Substitutions in a nanobody directed at a Microbulbifer general porin

Target, a general porin from Microbulbifer: MRFKLAALPLMLLAATAGAEEYNSFTKSKYTNLENDADRFTIGSQYFFSGKETLGPLKEFEYINKVSNIYGDFSHYNEGSEDSDIFTVGGEYFASNGIVLGAQLADWGEENIDTLSIGYLFTPNFLVSLEHEDNDSDNELSVNARYNHQLNATDYIGFDFSVDEEFDTRSLSSKYFTHLGGEQYLTAELAYVSYDEGDDYWKLGTEYFFTQRTSVGFTLDENEEFKLGMNHFFNRNFAVEAAYISNTDSDDDYDTYQIGMTVQL

Starting nanobody (VHH), numbered sequentially rather than by an antibody scheme: QVQLVEYGGGSVQAGGYLRLSCVASGSILVFEKLGWYRQAPGKERELVASIIFGGSTKYADSVKGRFTISRDNAKNTVYLQMNSLKPEDTAVYYCAADLDLDLKVRYWGQGTQVTVSS

This is the structural model for those sequences.
């Protein structure tokens, strides 16, 4: 049996380097924890214009600029108790740079509603004001997102947030780099500062063997680590698996995750 | 935001006991981690005990064997049983809940005073 794949893959690699386009993302995840505990989440997000990949099929520009709607459902179970969370929301990106957002979340007997208004000062700089309202209180926060393009492929992005009611400040950053060929690397940092509380940090990295296949590692302030892998079987369908535990010998647990993604 | 309210603080003699409760306005099943923290005057807030979804627990060395964290999912309540109390346990005790460690969302209660007299 003879294949003509060498000519076609080479032309596709040269002509389509790093770009695929999608409007719809549906994700599900199942988590198995100790003590007869499970979690299941399924969510979907639709973008009214196509989102282009940066090479890896799961990687997109740091700052979203496309109007979208989304919905999520989560089922939490432990023994004979369960709970459900339902979320729906959307973002509207106006041509003049105004960004509007709304989200409704149902936590059973608690509703959490969020409204936001923001402005894209540039394609790489977004500032937003968020108002969160629940049954008994409200919260105001400011978010700023900034992307710095290091070259044609690589970026370092930042997300800063301040929530005055809780005196919580957060900073996160993502670094994305093309290593050559189909190989890519990401590094992520998150840091949360609590007024009068202990700080939280998380570090993560993901290595892409190809645009379709990656392994990842994370570690956080609680000494919890995650080892994960992700694989696209085609342009539309991916599976992920992860193992979660703790480096502290006194906190010896095993958590397993499996997830699926459909991108259209 | 989820509301957390602490109950059960008060004054007790050394060697006594107290049971703290933290009642959530919604289901506690949705939290990755629930915890008790304390802050003595002039000191930084410290973790006392935590419990993760699935039931695994952690304790500060200073309270191991004396304090027990537990929860009642049907009542959306987290407990801290404090036995063999010492004057150094005097602090404001806070309940905290982490929604998702990956999202780094944490909610705090307003605290309850525990005072242990000699």
């Amino acid at each position: 049996m003879r294949f003509k794949l060498a000519a076609l893959p080479l032309m596709l690699l040269a002509a389509t380097a790093g770009a695929e386009e999608y409007n719809s993302f549906t994700k599900s995840k199942y988590t198995n924890l100790e003590n007869d505990a499970d979690r299941f989440t399924i969510g979907s997000q639709y973008f009214f214009s196509g989102k282009e990949t940066l090479g890896p099929l799961k990687e997109f520009e740091y700052i979203n600029k496309v109007s979208n709607i989304y919905g999520d459902f989560s089922h939490y179970n432990e023994g004979s108790e369960d709970s459900d969370i339902f979320t729906v929301g959307g973002e509207y990106f106006a041509s003049n740079g105004i960004v509007l957002g709304a989200q409704l979340a149902d936590w059973g007997e608690e509703n959490i509603d969020t409204l936001s208004i923001g402005y894209l000062f540039t394609p790489n700089f977004l500032v937003s004001l968020e108002h969160e309202d629940n049954d008994s209180d409200n919260e105001l926060s400011v978010n700023a997102r900034y992307n710095h393009q290091l070259n044609a492929t690589d970026y370092i992005g930042f997300d800063f947030s301040v929530d005055e009611e809780f005196d919580t400040r957060s900073l996160s950053s993502k670094y994305f780099t093309h290593l050559g060929g189909e190989q890519y690397l990401t590094a992520e940092l998150a840091y949360v500062s609590y007024d009068e509380g202990d700080d939280y940090w998380k570090l993560g990295t993901e290595y892409f063997f190809t645009q379709r296949t990656s392994v990842g590692f994370t570690l956080d302030e609680n000494e919890e680590f995650k080892l994960g892998m992700n694989h696209f079987f085609n342009r539309n369908f991916a599976v992920e698996a992860a193992y979660i535990s703790n480096t502290d010998s006194d906190d010896d647990y095993d958590t397993y995750q499996i997830g699926m993604t459909v991108q259209l | 935001q989820v509301q957390l309210v602490e109950y059960g603080g008060g004054s007790v003699q050394a060697g006594g006991y107290l049971r703290l409760s933290c009642v959530a306005s919604g289901s506690i099943l949705v939290f990755e981690k629930l915890g008790w923290y304390r802050q003595a005057p002039g000191k930084e807030r410290e973790l006392v005990a935590s419990i993760i979804f699935g039931g695994s627990t952690k304790y500060a060395d200073s309270v191991k064997g004396r304090f027990t964290i537990s929860r009642d999912n049907a009542k959306n309540t987290v407990y801290l049983q404090m036995n063999s109390l010492k004057p150094e346990d005097t602090a404001v005790y806070y309940c905290a809940a982490d929604l998702d460690l990956d999202l780094k969302v944490r909610y705090w209660g307003q605290g309850t005073q525990v005072t242990v007299s000699s």

All structures and binding effects described here come from computation, not from experiment.

1. The mutant p.Val30Lys is predicted to be neutral. In CDR1, Val30 rests against target Tyr76, Ile85 and Trp107. Lysine gives up Tyr76 but hydrogen bonds to the Trp107 backbone and forms a salt bridge with target Glu109. The nanobody also moves, and its Arg45 and Lys58 lose contacts, which may offset these gains.

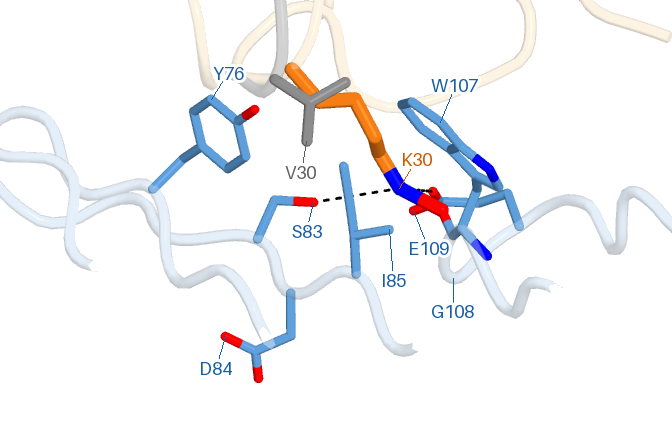
Position 30 in p.Val30Lys near target Tyr76, Ile85, Trp107 and Glu109, with the old side chain gray, the new one orange and target residues blue. The close-ups each come from a single predicted structure, whose polar contacts are dashed; the text goes by what most predictions agree on, which may be fewer bonds.

2. With p.Ser56Ala, predicted binding is essentially unchanged. Ser56, in CDR2, only grazes target Asn35, Asp251 and Tyr253, while alanine settles against the Tyr253 ring. The serine hydroxyl appears dispensable, and the starting design remains the parent sequence.

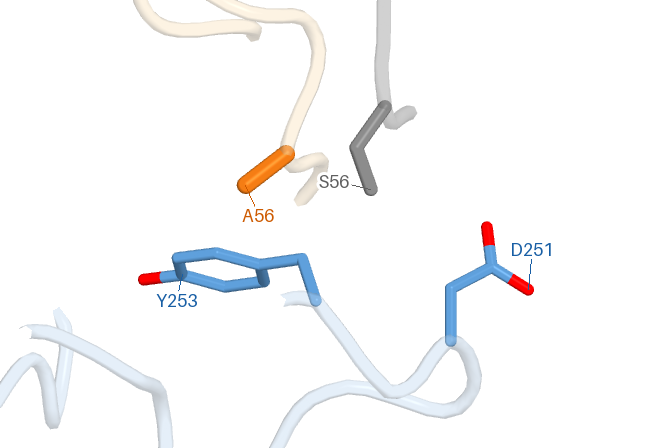
The p.Ser56Ala site beside target Asp251 and Tyr253.

3. The mutant p.Leu29Trp + p.Ser56Lys is expected to be a much weaker binder. In the parent sequence, CDR1 Leu29 lies along target Glu81, Asp82 and Ser83, and Ser56 is hardly engaged. The mutant cannot be placed reliably, so its contacts are unknown. Tryptophan may be too bulky here, but Lys56 could equally be responsible.

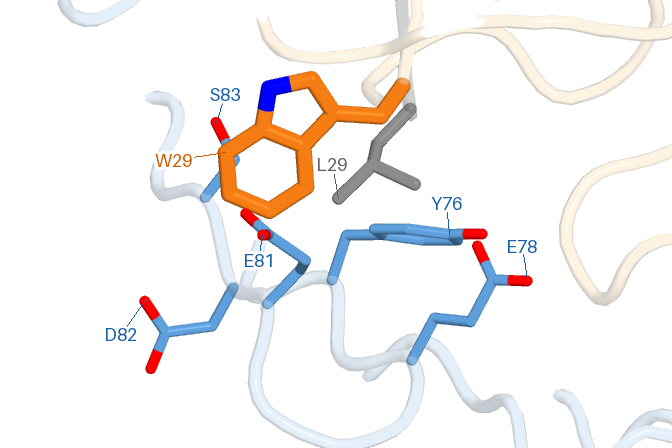
The p.Leu29Trp substitution near target Glu81, Asp82 and Ser83.

4. Combining p.Phe53Lys + p.Arg106Tyr is predicted to weaken binding severely. CDR2 Phe53 normally covers target Leu33, Ala37, Asp38 and Arg39, and CDR3 Arg106 leans on target Tyr194. No dependable complex emerges. Lys53 would bring positive charge close to Arg39, while Tyr106 removes it from a largely acidic interface; either could contribute.

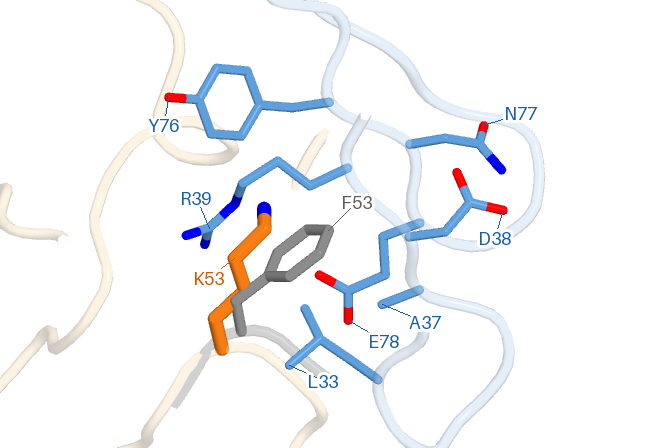
The p.Phe53Lys substitution with target Leu33, Ala37, Asp38 and Arg39.

5. The pair p.Val30Lys + p.Phe53Pro is predicted to be beneficial. Lys30 again reaches target Glu109 and the Trp107 backbone, this time retaining Tyr76. Pro53 covers less than phenylalanine but keeps target Leu33 and Arg39, and the backbone of binder Leu29 gains a hydrogen bond to Arg39. Since Lys30 alone is neutral, the gain probably requires proline, perhaps through a stiffer CDR2, acting alone or with the lysine. This mutant becomes the parent sequence.

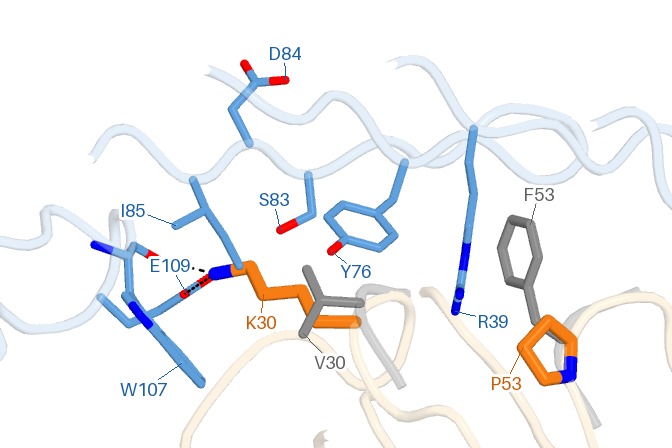
The p.Val30Lys + p.Phe53Pro mutant near target Arg39, Tyr76, Trp107 and Glu109.

6. Introducing p.Asp98Leu is predicted to be strongly deleterious. Neither residue at this CDR3 position makes a persistent contact with the target, so direct interactions do not explain the result. The nanobody is repositioned, and its Gln1, Leu29 and Lys30 lose contacts gained in mutant 5. Asp98 may support the loop's conformation.

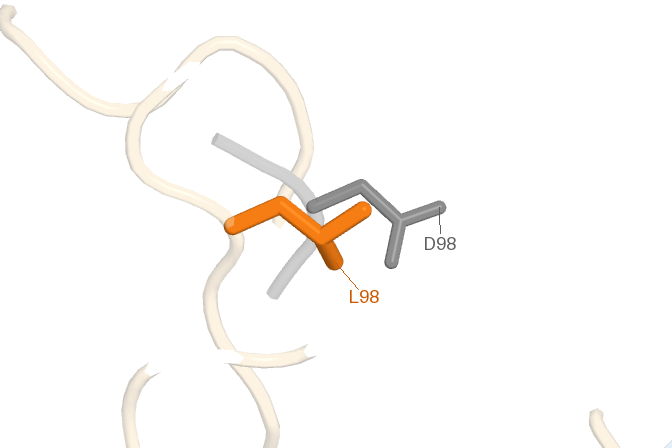
The p.Asp98Leu site, with no target residue close enough to be drawn.

7. The mutant p.Ile52Phe + p.Asp102Asn is expected to be a stronger binder. CDR2 residue 52 exchanges its contact with target Tyr253 for one with Asn222. In CDR3, Asn102 forfeits the aspartate's salt bridge to target Lys202 and only brushes Val192 and Tyr200. Elsewhere, binder Lys58, Asn73 and Arg106 gain polar contacts with target Asp248, Glu78 and the Glu196 backbone, respectively. Reduced negative charge may suit this acidic target, but the two effects cannot be separated. Both substitutions enter the parent sequence.

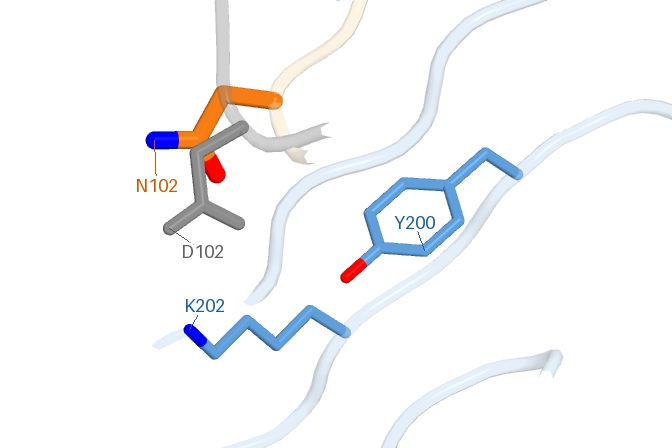
The p.Asp102Asn substitution beside target Tyr200 and Lys202.

8. Substitution p.Leu101Glu is predicted to weaken binding greatly. Leu101, in CDR3, lies against target Tyr200, whereas glutamate makes only a glancing contact with Lys202. The binding orientation changes, and binder Arg106 loses its hydrogen bonds to the target backbone at Glu196 and Asp198. A nonpolar side chain seems to suit the tyrosine ring better than a carboxylate does.

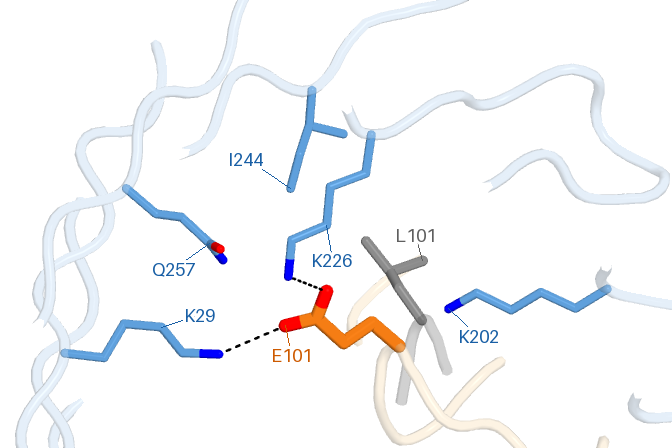
The p.Leu101Glu site near target Lys29, Lys202 and Lys226, with the old binder superposed on the new pose.

9. For p.Gly54Ser, the prediction is a much weaker binder. The backbone of CDR2 Gly54 hydrogen bonds to target Asn35; serine loses this bond and contacts Tyr253 instead. Neighboring Pro53 parts from target Arg39, and framework Arg45 loses its salt bridge to target Glu196. The turn may need glycine's small size or its wider range of backbone angles.

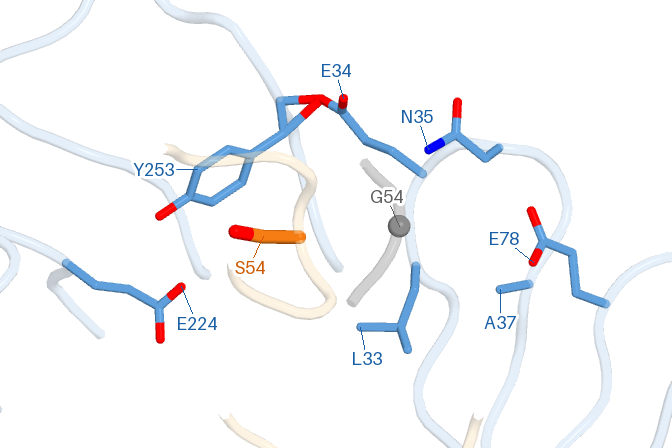
The p.Gly54Ser substitution among target Leu33, Asn35 and Tyr253.

10. The mutant p.Lys104Asn is predicted to be deleterious. CDR3 Lys104 sits loosely near target Ser161, Thr168, Ser170 and Tyr194, and asparagine actually fits more closely against Thr168 and Val192. However, binder Arg106 again loses its hydrogen bonds to the target backbone. That loss, or the removal of positive charge, may outweigh the closer fit.

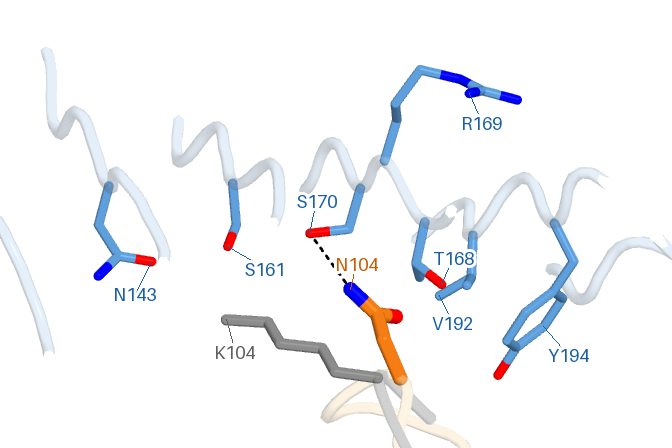
The p.Lys104Asn substitution near target Thr168, Ser170, Val192 and Tyr194.

11. Substitution p.Ser56Arg is predicted to strengthen binding. Serine contacts only target Tyr253 in this background. Arginine extends across Asn246, Asp251 and Tyr253 and hydrogen bonds to the backbone of target Asn222, although binder Lys58 loses its salt bridge to Asp248. Its reach and flat, hydrogen-bonding guanidinium group plausibly supply what serine and alanine cannot. Arg56 is carried into the parent sequence.

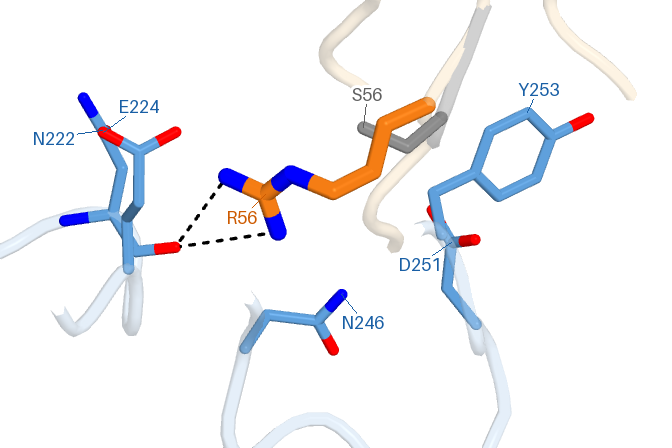
The p.Ser56Arg substitution with target Asn222, Asn246, Asp251 and Tyr253.

12. Together, p.Phe31Leu + p.Arg56Lys are predicted to be highly deleterious. In the parent sequence, CDR1 Phe31 only skims target Arg39, while Arg56 spans the patch from Asn222 to Tyr253. The mutant has no trustworthy placement. Both mutants containing Lys56 fare badly, hinting that charge alone is insufficient there, but neither isolates it, and Phe31 may help shape CDR1.

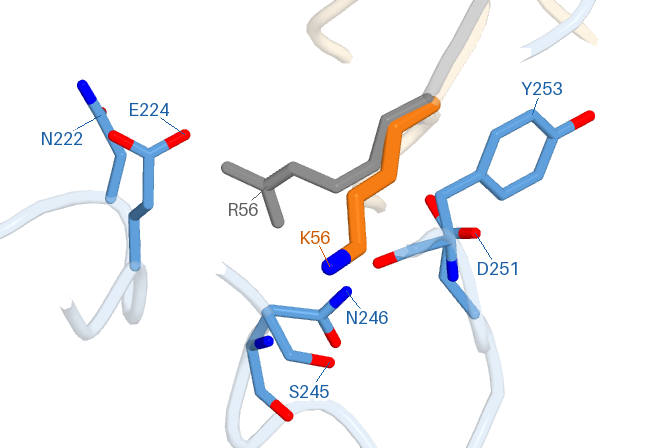
The p.Arg56Lys substitution near target Asn222, Asp251 and Tyr253, with the mutant superposed on the earlier design's pose.

13. The mutant p.Lys30Arg is expected to be a weaker binder. Lys30 contacts target Tyr76 and Trp107 and hydrogen bonds to the latter's backbone; arginine is only loosely associated with Ser83, Trp107, Glu109 and Glu110. Binder Arg56 also trades its Asn222 and Asn246 contacts for a salt bridge to target Glu224. The broader guanidinium group apparently fits poorly in a site that accepts valine or lysine.

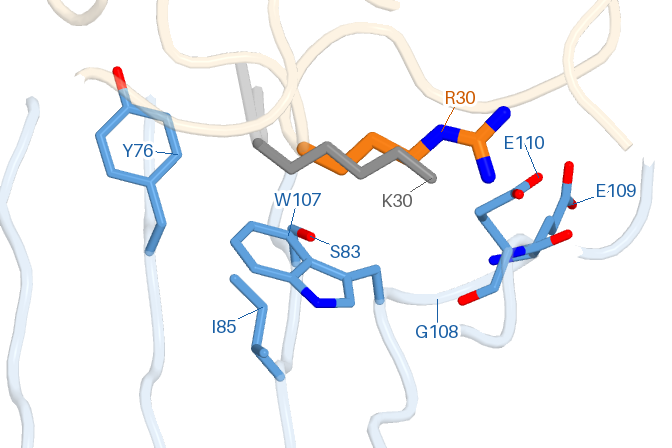
The p.Lys30Arg substitution near target Tyr76, Trp107, Glu109 and Glu110.

14. With p.Gly54Arg, binding is predicted to weaken sharply. Arginine gains a salt bridge to target Glu224, a hydrogen bond to Thr255 and contact with Tyr253, but the backbone bond to Asn35 disappears and the nanobody is displaced. As with Ser54, the binder's Pro53 leaves target Arg39 and its Arg45 loses the Glu196 salt bridge. Similar losses from such different side chains suggest that glycine itself matters.

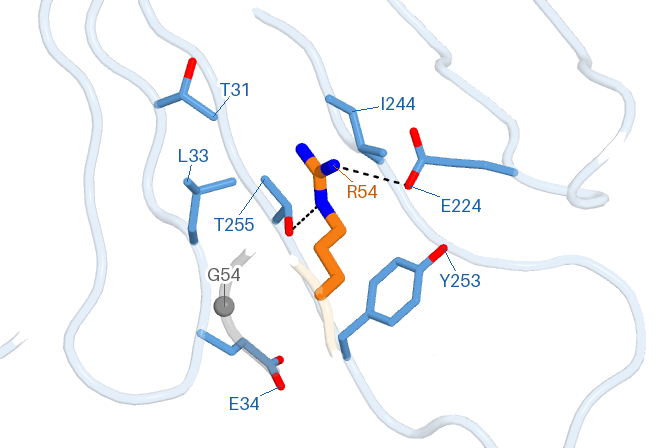
The p.Gly54Arg substitution with target Glu224, Tyr253 and Thr255.

15. The combination p.Gly26Ser + p.Arg56Leu is expected to give a far weaker binder. CDR1 Gly26 makes only marginal contact with target Glu109, whereas Arg56 is well engaged. The modelled complex is too uncertain to interpret. Leucine cannot reproduce arginine's side-chain hydrogen bond to target Asn222, but replacing glycine could also distort CDR1.

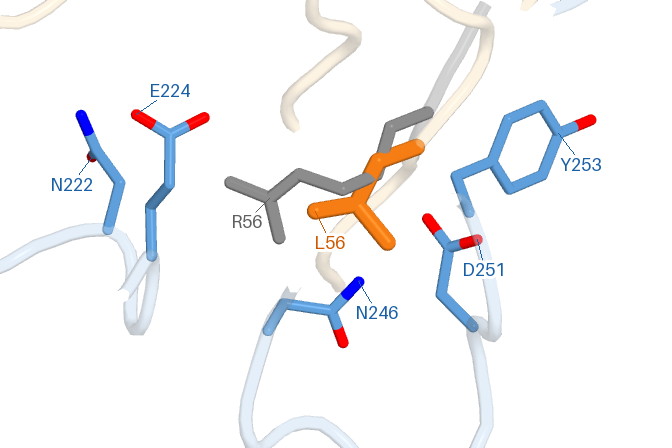
The p.Arg56Leu substitution near target Asn222, Asn246 and Tyr253, with the mutant overlaid on the earlier design's pose.

16. Substitution p.Tyr107His is predicted to have little effect. The binder's CDR3 Tyr107 hydrogen bonds to target Glu110, while histidine finds no lasting partner. The backbone of binder Gln1 bonds to Glu110 instead, and Lys30 engages target Ser83, possibly compensating. The parent sequence keeps tyrosine.

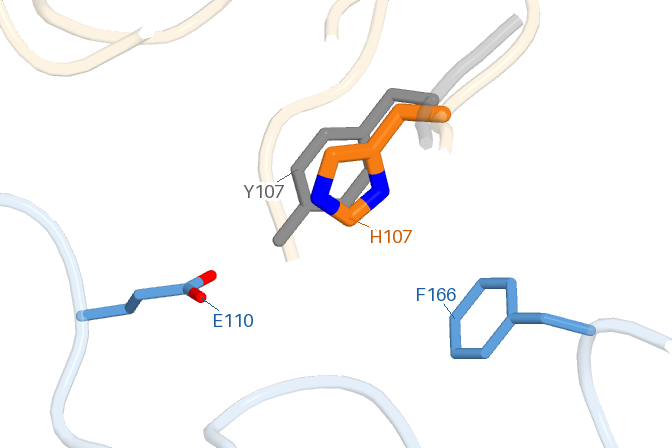
The p.Tyr107His site beside target Glu110 and Phe166.

17. The mutant p.Leu29Val + p.Leu99Ser is predicted to be neutral. Val29 retains target Asp82 and Ser83 and exchanges Glu81 for Glu78. In CDR3, Ser99 still touches target Trp107, as leucine does, and binder Phe31 now joins it there. Smaller side chains seem tolerated at these positions, at least together, but are not adopted.

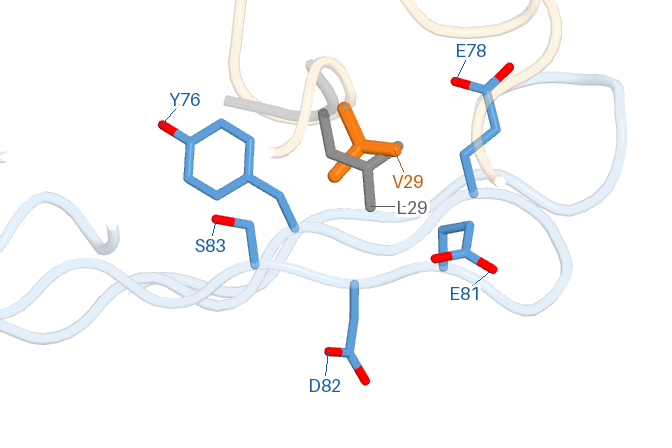
The p.Leu29Val substitution near target Glu78, Glu81, Asp82 and Ser83.

The best design overall is mutant 11, which carries p.Val30Lys + p.Ile52Phe + p.Phe53Pro + p.Ser56Arg + p.Asp102Asn. Its interface is modelled with confidence, and it is expected to be a much stronger binder than the starting nanobody.

Final sequence: QVQLVEYGGGSVQAGGYLRLSCVASGSILKFEKLGWYRQAPGKERELVASIFPGGRTKYADSVKGRFTISRDNAKNTVYLQMNSLKPEDTAVYYCAADLDLNLKVRYWGQGTQVTVSS

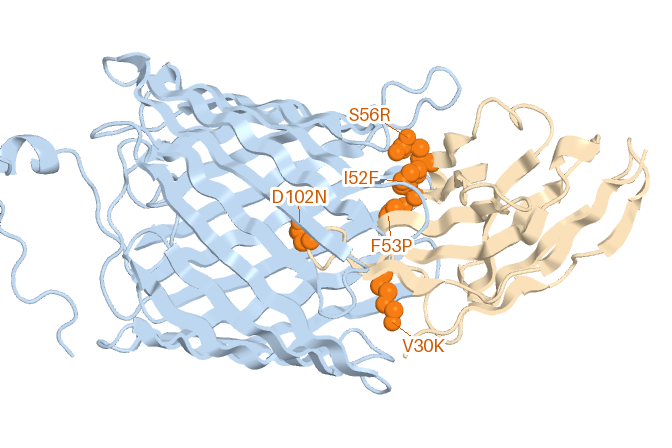
The whole final complex, with the target pale blue, the binder pale orange and side chains that differ from the start shown as orange spheres.

Against this porin, the predictions favor a binder that covers exposed aromatic rings and offers well-placed basic residues to an acidic surface. In CDR2, they favor arginine at 56, reaching target Asn222, Asn246, Asp251 and Tyr253, and glycine at 54, bonding to target Asn35. Pro53 against target Arg39 and Phe52 against Asn222 are also favored, though each is seen to help only alongside another substitution. In CDR1, lysine is preferred to arginine at 30, beside target Tyr76 and Trp107.

In CDR3, the predictions support a nonpolar Leu101 against target Tyr200, together with Asp98, Lys104 and an Arg106 that bonds to the target's Glu196–Asp198 loop. Framework Arg45, Lys64 and Arg71 add modelled salt bridges to target Glu196, Asp250 and Glu78, respectively, although these positions are not varied. Positions 29, 99 and 107 appear to allow some change.

The predictions disfavor adding a side chain at 54, placing an acid at 101, or putting leucine at 98 or asparagine at 104. Lysine or leucine at 56 is also suspect, on the evidence of double mutants only. A new salt bridge is not sufficient by itself: the favored residues are those that add contacts while leaving the rest of the nanobody seated.